An aspartate on one of the target's helices marks this site, where the starting nanobody meets it with both a salt bridge and a hydrogen bond. The target is a GntR family transcriptional regulator from Bifidobacterium, or possibly one domain of it. Nothing here has been tested at the bench: the structures and all changes in binding come from computation.

Target sequence: MTFSIDHASPIPAFDQISMQIDGLIRSGLLEPGTELPSIRRLSQDLNVSTGTVRHAYAELESRGLIITSPGRAARVAPKSKMSCDVLAAIQCLVEAARKKNVDLNATQSVLTTMWSMR

Starting nanobody: QVQLQESGGGLVQPGGSLRLSCAASGSSFRIYEMGWYRQVPGKERELVATISSGGSTNFADSARGRFTISRGNAKNTVYLQMNNLKPEDTAVYYCWSFGLSGGLTPTWGQGTQVTVSS

Here is the predicted structure of the unmutated complex.
């Protein structure tokens, strides 16, 4: 099944879009200055309303991850990538979890618990 | 689901020119941006140039004025015209794309060697 928007998910469509782009930006997979598709183009490709995409882009802008301006395409903001040491630790975690067949849900549960314990 | 195939690399003398080509293929995909990054061994990949589906371009300072980027008629092909090449342009050049392919996904090509040597 080709991913677009999981309409069966309890996560609203705009959150699904913003979370995916957020992760791409913070991981460095989308570098600063990368142009995002227009609101109209992405709404057509994902078969969602332009309001949904506009909301997702507004969320990303409020987080400082993209820059928008009138008449110009949205772009990935400068200094939006996580620090290299944090990314390296995350990558090690993902590799270890996959090697031991620990799925994403289990990994997220443990991470959340440990974060709360400080 | 998207494959990128580069061509046009090789050995040239300082002041020479090369034209790199990249073609995207696959099933069920949309391309929002294509471009070129390069990597010198031991260093991180760096932007050279990108072009959006709407024709907007972005260039690294080192490439501005010497390189031009364009898309083919079908918009799934990108070309990098490199003029006045210098030894510091020696690198592996990677085609890069960002689009929709099961999700919002960046994709890299295999790379093509460009060597500028007298």
């Amino acid at each position: 099944m080709t991913f677009s928007i999981d309409h069966a998910s309890p996560i609203p469509a705009f959150d699904q879009i913003s979370m995916q782009i957020d992760g791409l930006i913070r991981s460095g997979l989308l570098e600063p200055g990368t142009e995002l598709p227009s609101i109209r183009r992405l709404s057509q490709d994902l078969n969602v309303s332009t309001g949904t995409v506009r909301h997702a882009y507004a969320e990303l802008e409020s987080r400082g991850l993209i820059i928008t301006s009138p008449g110009r395409a949205a772009r990935v903001a400068p200094k939006s990538k996580m620090s290299c040491d944090v990314l390296a630790a995350i990558q090690c975690l993902v590799e270890a979890a996959r090697k031991k067949n620990v799925d994403l849900n289990a990994t997220q549960s443990v991470l959340t618990t440990m974060w709360s314990m400080r | 689901q998207v494959q990128l195939q580069e061509s046009g690399g090789g050995l040239v003398q300082p002041g020479g020119s090369l034209r790199l080509s990249c073609a995207a293929s696959g099933s069920s995909f949309r391309i929002y941006e294509m471009g070129w990054y390069r990597q010198v061994p031991g260093k991180e990949r760096e932007l050279v140039a990108t072009i959006s589906s709407g024709g907007s371009t972005n260039f690294a300072d080192s490439a501005r004025g010497r390189f031009t980027i364009s898309r083919g008629n079908a918009k799934n092909t990108v070309y990098l015209q490199m003029n006045n090449l210098k030894p510091e342009d020696t690198a592996v050049y990677y085609c890069w794309s960002f689009g929709l392919s099961g999700g919002l996904t960046p994709t890299w090509g295999q790379g093509t060697q460009v060597t500028v040597s007298s």

Numbering runs sequentially along each chain rather than by an antibody scheme. At the outset, the binder's CDR1 addresses that aspartate, Asp45, and CDR2 hydrogen-bonds to the target's Glu35 and Arg41. CDR3 lies across the target's Ile21, Leu24, Leu29, Leu30, Leu36 and Leu46. Every mutation is in the binder, and each design is compared with the parent sequence, meaning the best one so far.

## Design 1: Glu33Phe

With Glu33Phe, predicted binding weakens. In the parent sequence, this CDR1 glutamate rests against the target's Thr34 and Glu35 and hydrogen-bonds to the Glu35 backbone. A phenyl ring cannot make that bond, which may explain the loss, though the variant is too uncertainly placed to tell. Glu33 stays.

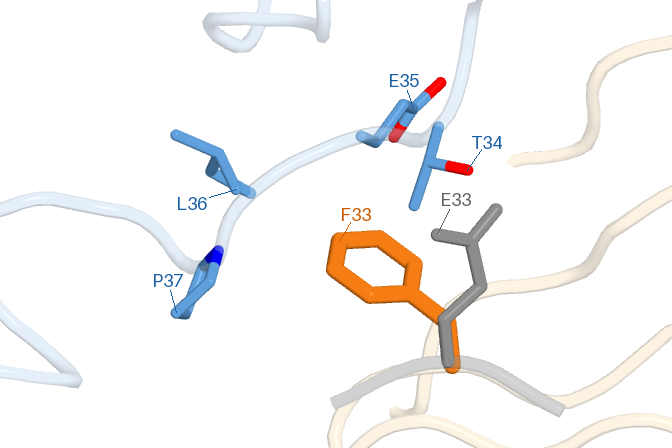
Glu33Phe near the target's Thr34 to Pro37, with the old side chain gray, the new one orange and target residues blue. In every panel, a dashed line is a polar contact in that particular model; some don't hold up in repeat predictions, and the text doesn't count them.

## Design 2: Ser52Arg and Gly103Leu

The change to Ser52Arg and Gly103Leu is predicted to hurt binding badly. Ser52 in CDR2 hydrogen-bonds to the target's Glu35, while Gly103 in CDR3 only grazes its Phe3 and Gln20. Arginine might seem a natural partner for glutamate, but it needs far more room than serine. No reliable complex emerges to show which mutation is responsible, and neither is kept.

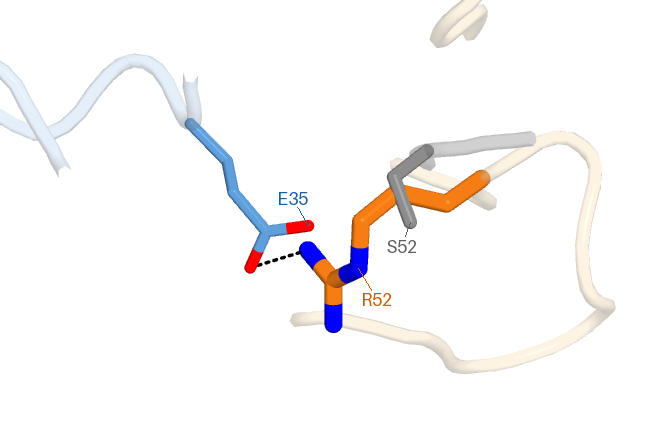
Ser52Arg beside the target's Glu35.

## Design 3: Gly103Leu and Pro106Val

Taken together, Gly103Leu and Pro106Val are expected to bind the target more tightly than the parent sequence. Leu103 now packs against the target's Ser4. Val106 trades proline's contact with the target's Leu24 for Leu30, keeping Leu29, and the binder's Phe98 also reaches the target's Pro37. CDR3 seems to settle better, though the credit cannot be divided here. This becomes the parent sequence, and its success points toward Arg52 as the earlier difficulty.

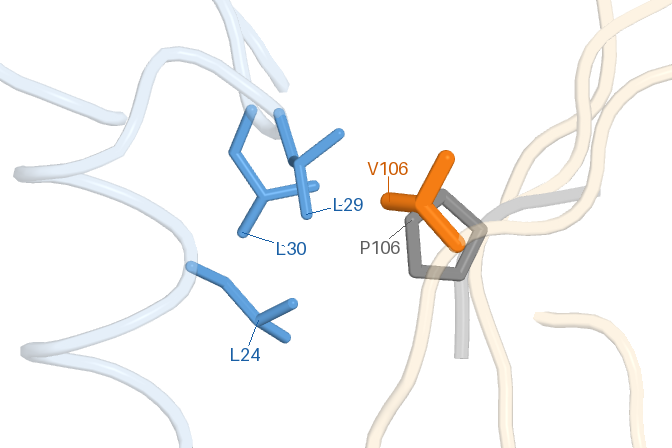
Pro106Val with the target's Leu24, Leu29 and Leu30.

## Design 4: Leu100Trp and Leu103Gly

Introducing Leu100Trp and Leu103Gly lowers predicted binding. Leu100 in CDR3 spans the target's Phe3, Asp45 and Leu46; tryptophan, though larger, loses Phe3. Gly103 gives up the packing on the target's Ser4. The binder's Leu104 gains a backbone hydrogen bond, but its Gly102 loses one, and its Tyr32 and Ser53 also lose contacts. The interface appears to shift, and both leucines are retained.

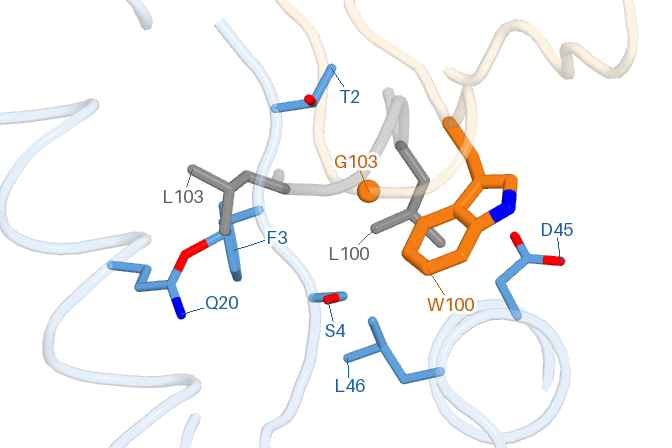
Leu100Trp and Leu103Gly among the target's Phe3, Ser4, Gln20, Asp45 and Leu46.

## Design 5: Ser53Ile and Leu100Lys

With Ser53Ile and Leu100Lys, modelled binding weakens sharply. Ser53 in CDR2 loses its hydrogen bond to the target's Arg41, and isoleucine finds no lasting contact instead. Lys100 still lies on the target's Asp45 and Leu46, even bonding to the Asp45 backbone, but lets go of Phe3. That new bond evidently does not cover the combined cost, and the design is dropped.

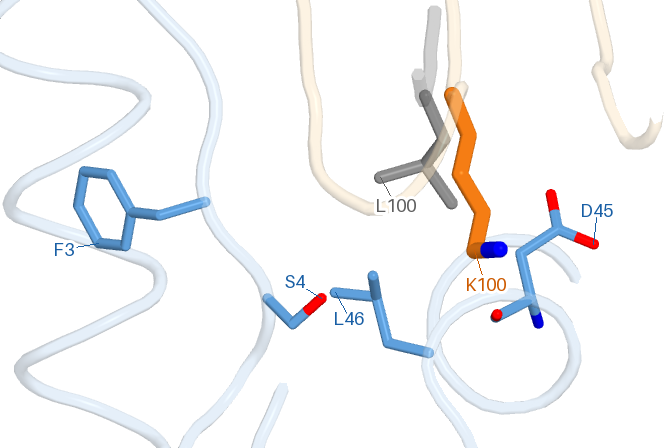
Leu100Lys with the target's Phe3, Ser4, Asp45 and Leu46.

## Design 6: Phe98Leu and Thr105Ser

The paired CDR3 change, Phe98Leu and Thr105Ser, greatly hurts predicted binding. Phe98 sits among the target's Leu24, Leu30, Leu36 and Pro37, whereas Thr105 merely brushes Leu24. The variant cannot be positioned with confidence. I suspect leucine is too small to replace the ring, but the serine may contribute. The parent sequence stands.

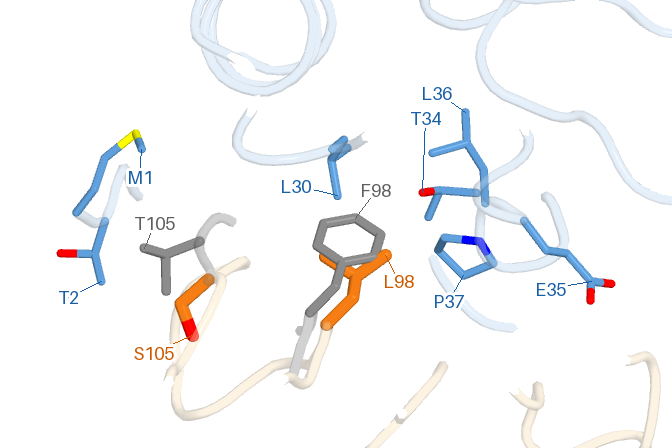
Phe98Leu and Thr105Ser, with target residues including Leu30, Leu36 and Pro37.

## Design 7: Phe98Glu

Taken alone, Phe98Glu is predicted to bind far less tightly than the parent sequence. There is no dependable new structure, but in the old arrangement a carboxylate would sit among the target's leucines and Pro37, shedding water without finding a countercharge. This isolates position 98 as important, and phenylalanine remains.

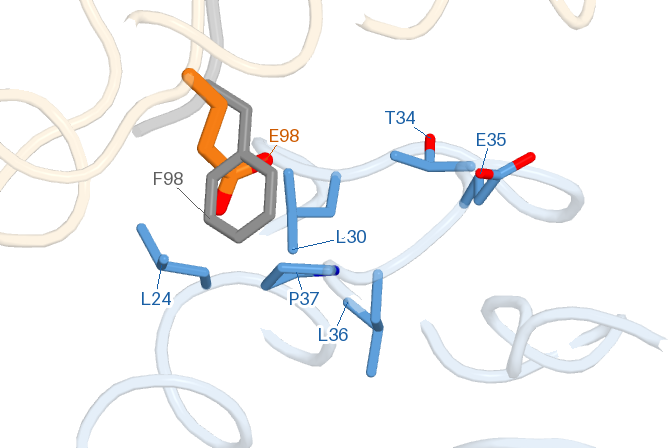
Phe98Glu laid onto the earlier design's pose, near the target's Leu24, Leu30, Leu36 and Pro37.

## Design 8: Leu103Gln

Introducing Leu103Gln should leave predicted binding about the same. Leucine's packing on the target's Ser4 gives way to a glancing contact with its Gln20. Both neighbors are polar, so this position probably has no particular need for a hydrophobic side chain. With nothing gained, Leu103 is carried forward.

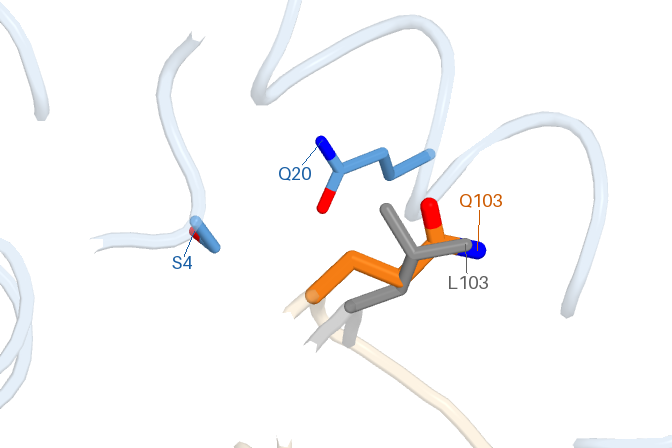
Leu103Gln with the target's Ser4 and Gln20.

## Design 9: Asn58Lys and Leu100Tyr

With Asn58Lys and Leu100Tyr, computed binding falls steeply. In CDR2, Lys58 turns a marginal contact with the target's Gly33 into packing and a hydrogen bond to its backbone. Tyr100, however, keeps only the target's Leu46, losing Phe3 and Asp45. The binder's Arg30 also ends up near the target's Arg41, bringing like charges together. These drawbacks plausibly outweigh the new bond, and neither mutation is adopted.

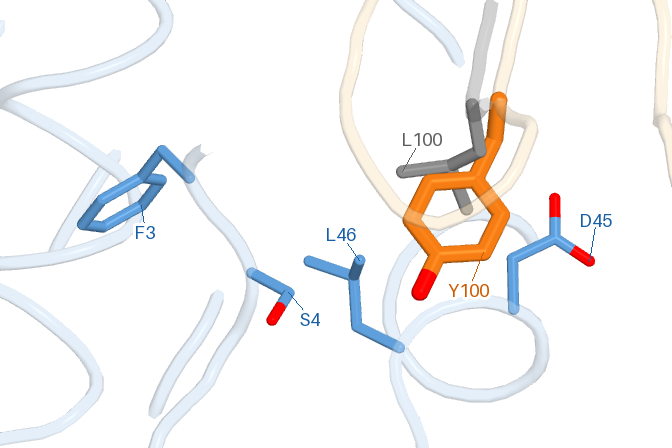
Leu100Tyr with the target's Phe3, Ser4, Asp45 and Leu46.

## Design 10: Ser28Trp and Leu100Ile

The Ser28Trp and Leu100Ile change hurts predicted binding. Ser28 in CDR1 just reaches the target's Phe3, and tryptophan makes no persistent contact. Ile100 holds the target's Asp45 and Leu46 but, like the other replacements here, misses Phe3. The binder's Phe29 gains packing on Asp45, yet its Ser53 loses the bond to the target's Arg41, which the binder's Arg30 again approaches. Leucine's shape may matter, although this pair cannot prove it. The parent sequence is unchanged.

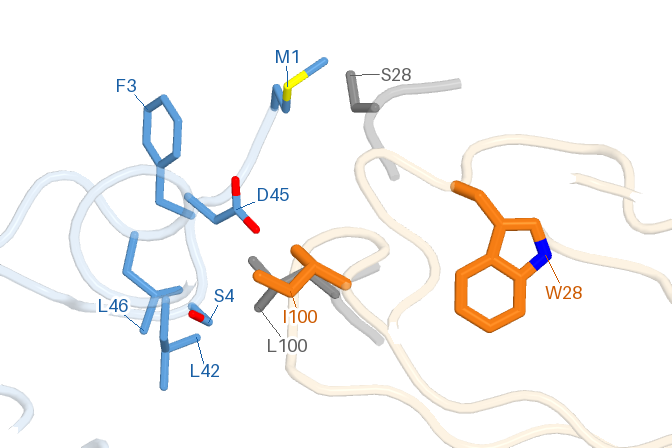
Leu100Ile and Ser28Trp near the target's Phe3, Leu42, Asp45 and Leu46.

## Design 11: Ile31Asp and Phe98Leu

Taken together, Ile31Asp and Phe98Leu are expected to bind much less tightly than the parent sequence. Ile31 in CDR1 bonds to the target's Arg41 through its backbone, so its side chain is no obvious place for a salt bridge. The complex is left unresolved. Both designs containing Leu98 fare poorly, which strengthens the suspicion that the hydrophobic patch needs the ring, without isolating it. Both mutations are discarded.

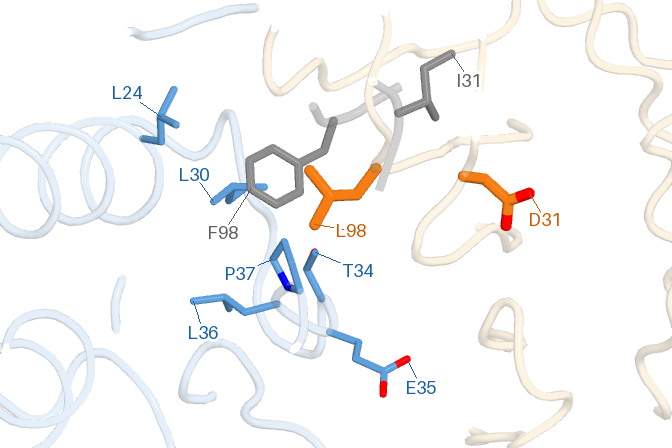
Phe98Leu and Ile31Asp, with target residues including Leu24, Leu30, Leu36 and Pro37.

## Design 12: Leu104Ile

Introducing Leu104Ile raises predicted binding. This CDR3 leucine packs on the target's Gln20 and Ile21, and its backbone hydrogen-bonds to Gln20. Isoleucine preserves all of that and adds the target's Ile17. The two side chains are isomers, so the gain probably comes from a branch placed better against the helix. Ile104 joins the parent sequence.

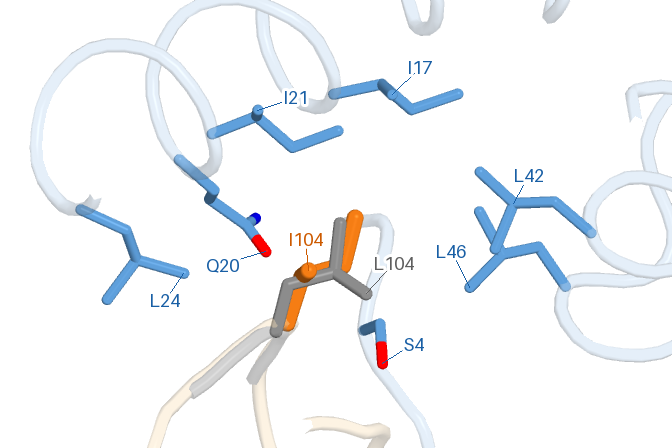
Leu104Ile among target residues including Ile17, Gln20 and Ile21.

## Design 13: Trp96Glu

With Trp96Glu, predicted binding weakens drastically. Trp96, at the base of CDR3, packs on the target's Leu30 and hydrogen-bonds to the backbone of its Leu29. Glutamate offers neither the indole's broad surface nor its hydrogen-bond donor. That is a likely explanation, although the variant has no trustworthy placement. Tryptophan is retained.

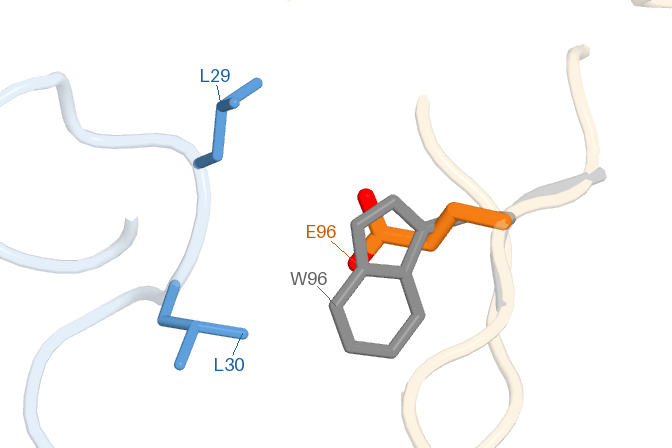
Trp96Glu laid onto the earlier design's pose, beside the target's Leu29 and Leu30.

## Design 14: Val106Leu

The Val106Leu change is very damaging to modelled binding. Valine sits against the target's Leu29, and with leucine no convincing complex forms. Hydrophobicity alone is apparently insufficient: the longer side chain may crowd the site, or the loop may prefer valine's branching close to the backbone. Val106 stays.

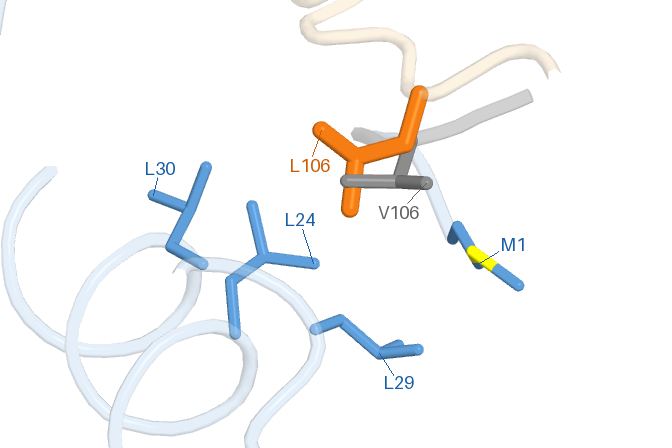
Val106Leu near the target's Leu24, Leu29 and Leu30.

## Design 15: Val106Pro

Taken alone, the reversion Val106Pro is predicted to bind far less tightly than the parent sequence. Proline touches the target's Leu24 as well as Leu29, so the local packing does not explain the loss. Elsewhere, the binder's Ile104 loses its packing on the target's Ile17 and Gln20, and Ser53 loses its bond to the target's Arg41. Proline's constrained backbone may pull CDR3 out of position. Valine is kept, and likely contributed to the gain in design 3.

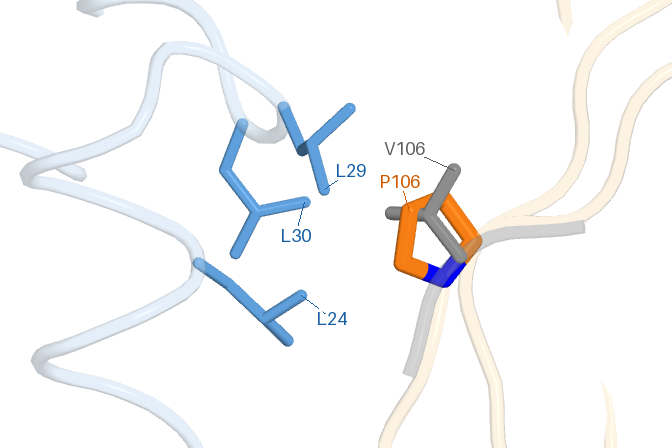
Val106Pro with the target's Leu24, Leu29 and Leu30.

## Design 16: Ser52Asn and Leu103Gln

Introducing Ser52Asn and Leu103Gln improves predicted binding. Ser52 by now only skims the target's Glu35; the slightly longer asparagine hydrogen-bonds to it, while the binder's Ser56 loses its own bond there. At position 103, packing moves from the target's Gln20 to its Ser4. Since Leu103Gln was neutral alone, Asn52 is the likelier source of the gain, though that comparison used an earlier background. Both mutations enter the parent sequence.

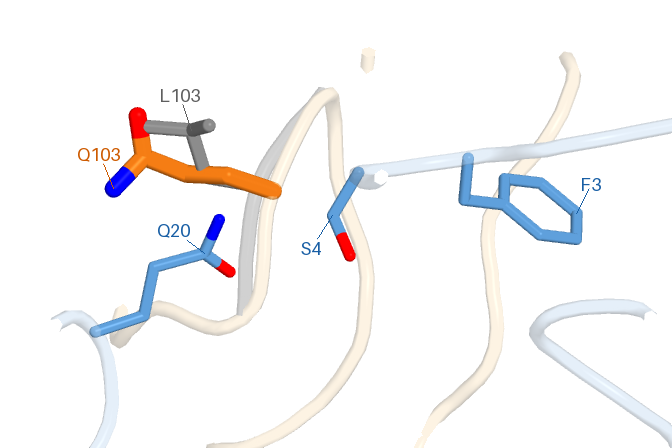
Leu103Gln with the target's Phe3, Ser4 and Gln20.

## Design 17: Ile104Asp and Val106Ile

With Ile104Asp and Val106Ile, expected binding drops severely, and the binder's position becomes uncertain. Aspartate would put a charge where Ile104 meets the target's Ile17 and Ile21. Ile106 adds bulk beside the target's Leu29, where leucine was already poorly tolerated. Either could account for the result, and neither is carried forward.

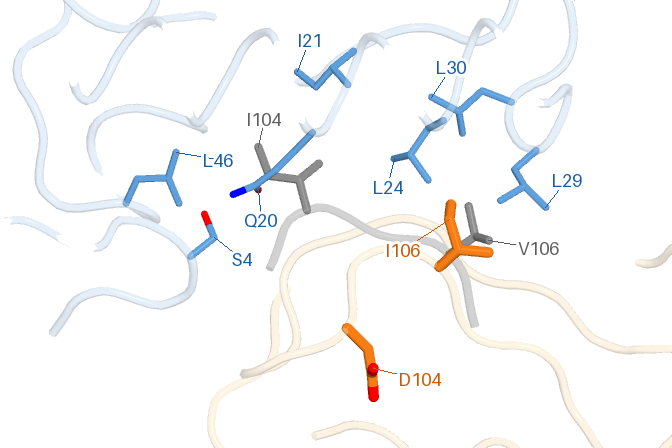
Ile104Asp and Val106Ile laid onto the earlier design's pose, near the target's Gln20, Ile21, Leu24 and Leu29.

## Design 18: Ser28Asn and Tyr32Arg

The CDR1 change to Ser28Asn and Tyr32Arg hurts predicted binding heavily. Ser28 now packs on the target's Phe3. Tyr32 lies against the target's Pro37, Arg41, Leu42 and Asp45 and hydrogen-bonds to Asp45. Arginine could pair with that aspartate, but would sacrifice the ring and bring positive charge toward Arg41. Without a credible complex this remains conjecture, and Asn28 may share the blame. The parent sequence holds.

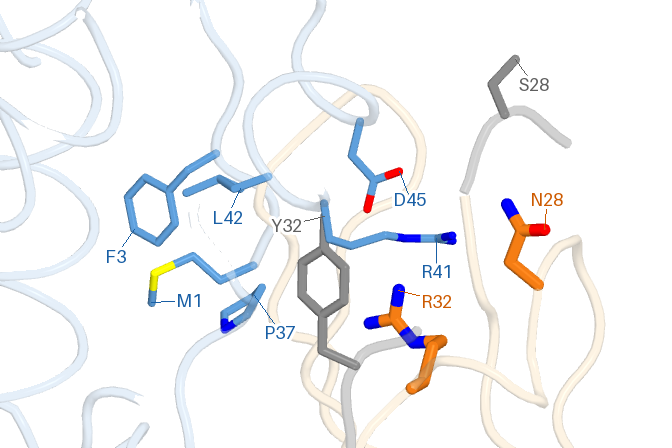
Tyr32Arg and Ser28Asn near the target's Phe3, Pro37, Arg41, Leu42 and Asp45.

## Design 19: Gly102His and Thr105Phe

Taken together, Gly102His and Thr105Phe are predicted to bind much more weakly than the parent sequence. In CDR3, Gly102 lightly touches the target's Phe3 and Ser4, and Thr105 its Leu24. Light contact need not mean spare room: the rings may clash, or the loop may need glycine's flexibility. The structure is too uncertain to distinguish these possibilities, and the design is set aside.

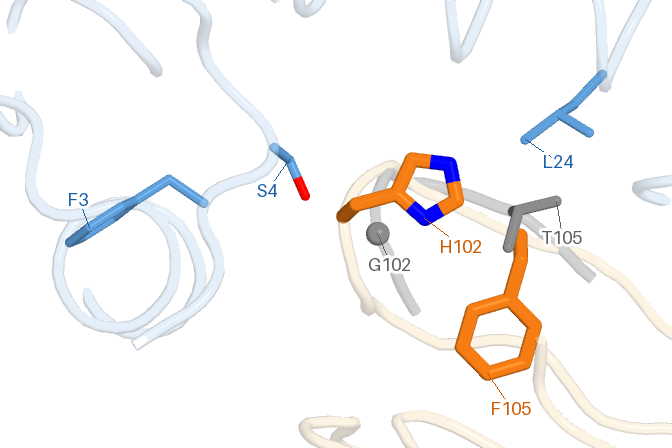
Gly102His and Thr105Phe with the target's Phe3, Ser4 and Leu24.

## What this target wants

The best sequence is design 16, carrying Ser52Asn, Gly103Gln, Leu104Ile and Pro106Val. It has a confidently modelled interface and is predicted to bind far better than the starting nanobody.

Final nanobody: QVQLQESGGGLVQPGGSLRLSCAASGSSFRIYEMGWYRQVPGKERELVATINSGGSTNFADSARGRFTISRGNAKNTVYLQMNNLKPEDTAVYYCWSFGLSGQITVTWGQGTQVTVSS

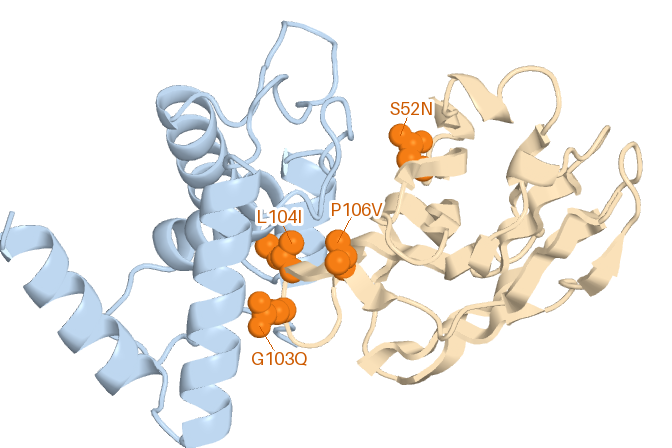
The final complex, with the target pale blue, the binder pale orange and side chains that differ from the start as orange spheres.

The predictions favor a closely fitted, hydrophobic CDR3. The binder's Trp96 covers the target's Leu30, and Phe98 sits among its Leu24, Leu30, Leu36 and Pro37. Branched side chains complete the surface, with Ile104 on the target's Ile17 and Ile21, and Val106 on its Leu29. Leu100 bridges the target's Phe3, Asp45 and Leu46 as no replacement does, although each was tried alongside another mutation.

Around this core, the modelled interface favors well-placed polar groups: the binder's Arg30 and Tyr32 on the target's Asp45, Asn52 on its Glu35, and the framework residue Tyr37 on its Glu31. Binder position 103 accepts either leucine or glutamine.

The predictions argue against acidic residues in the hydrophobic core, leucine or proline at binder position 106, and phenylalanine at 33. With less certainty, they also discourage shrinking Phe98, arginine at 32 or 52, and rings at 102 and 105. Here the computed gains come with modest adjustments of shape and reach that leave the aromatic anchors in place.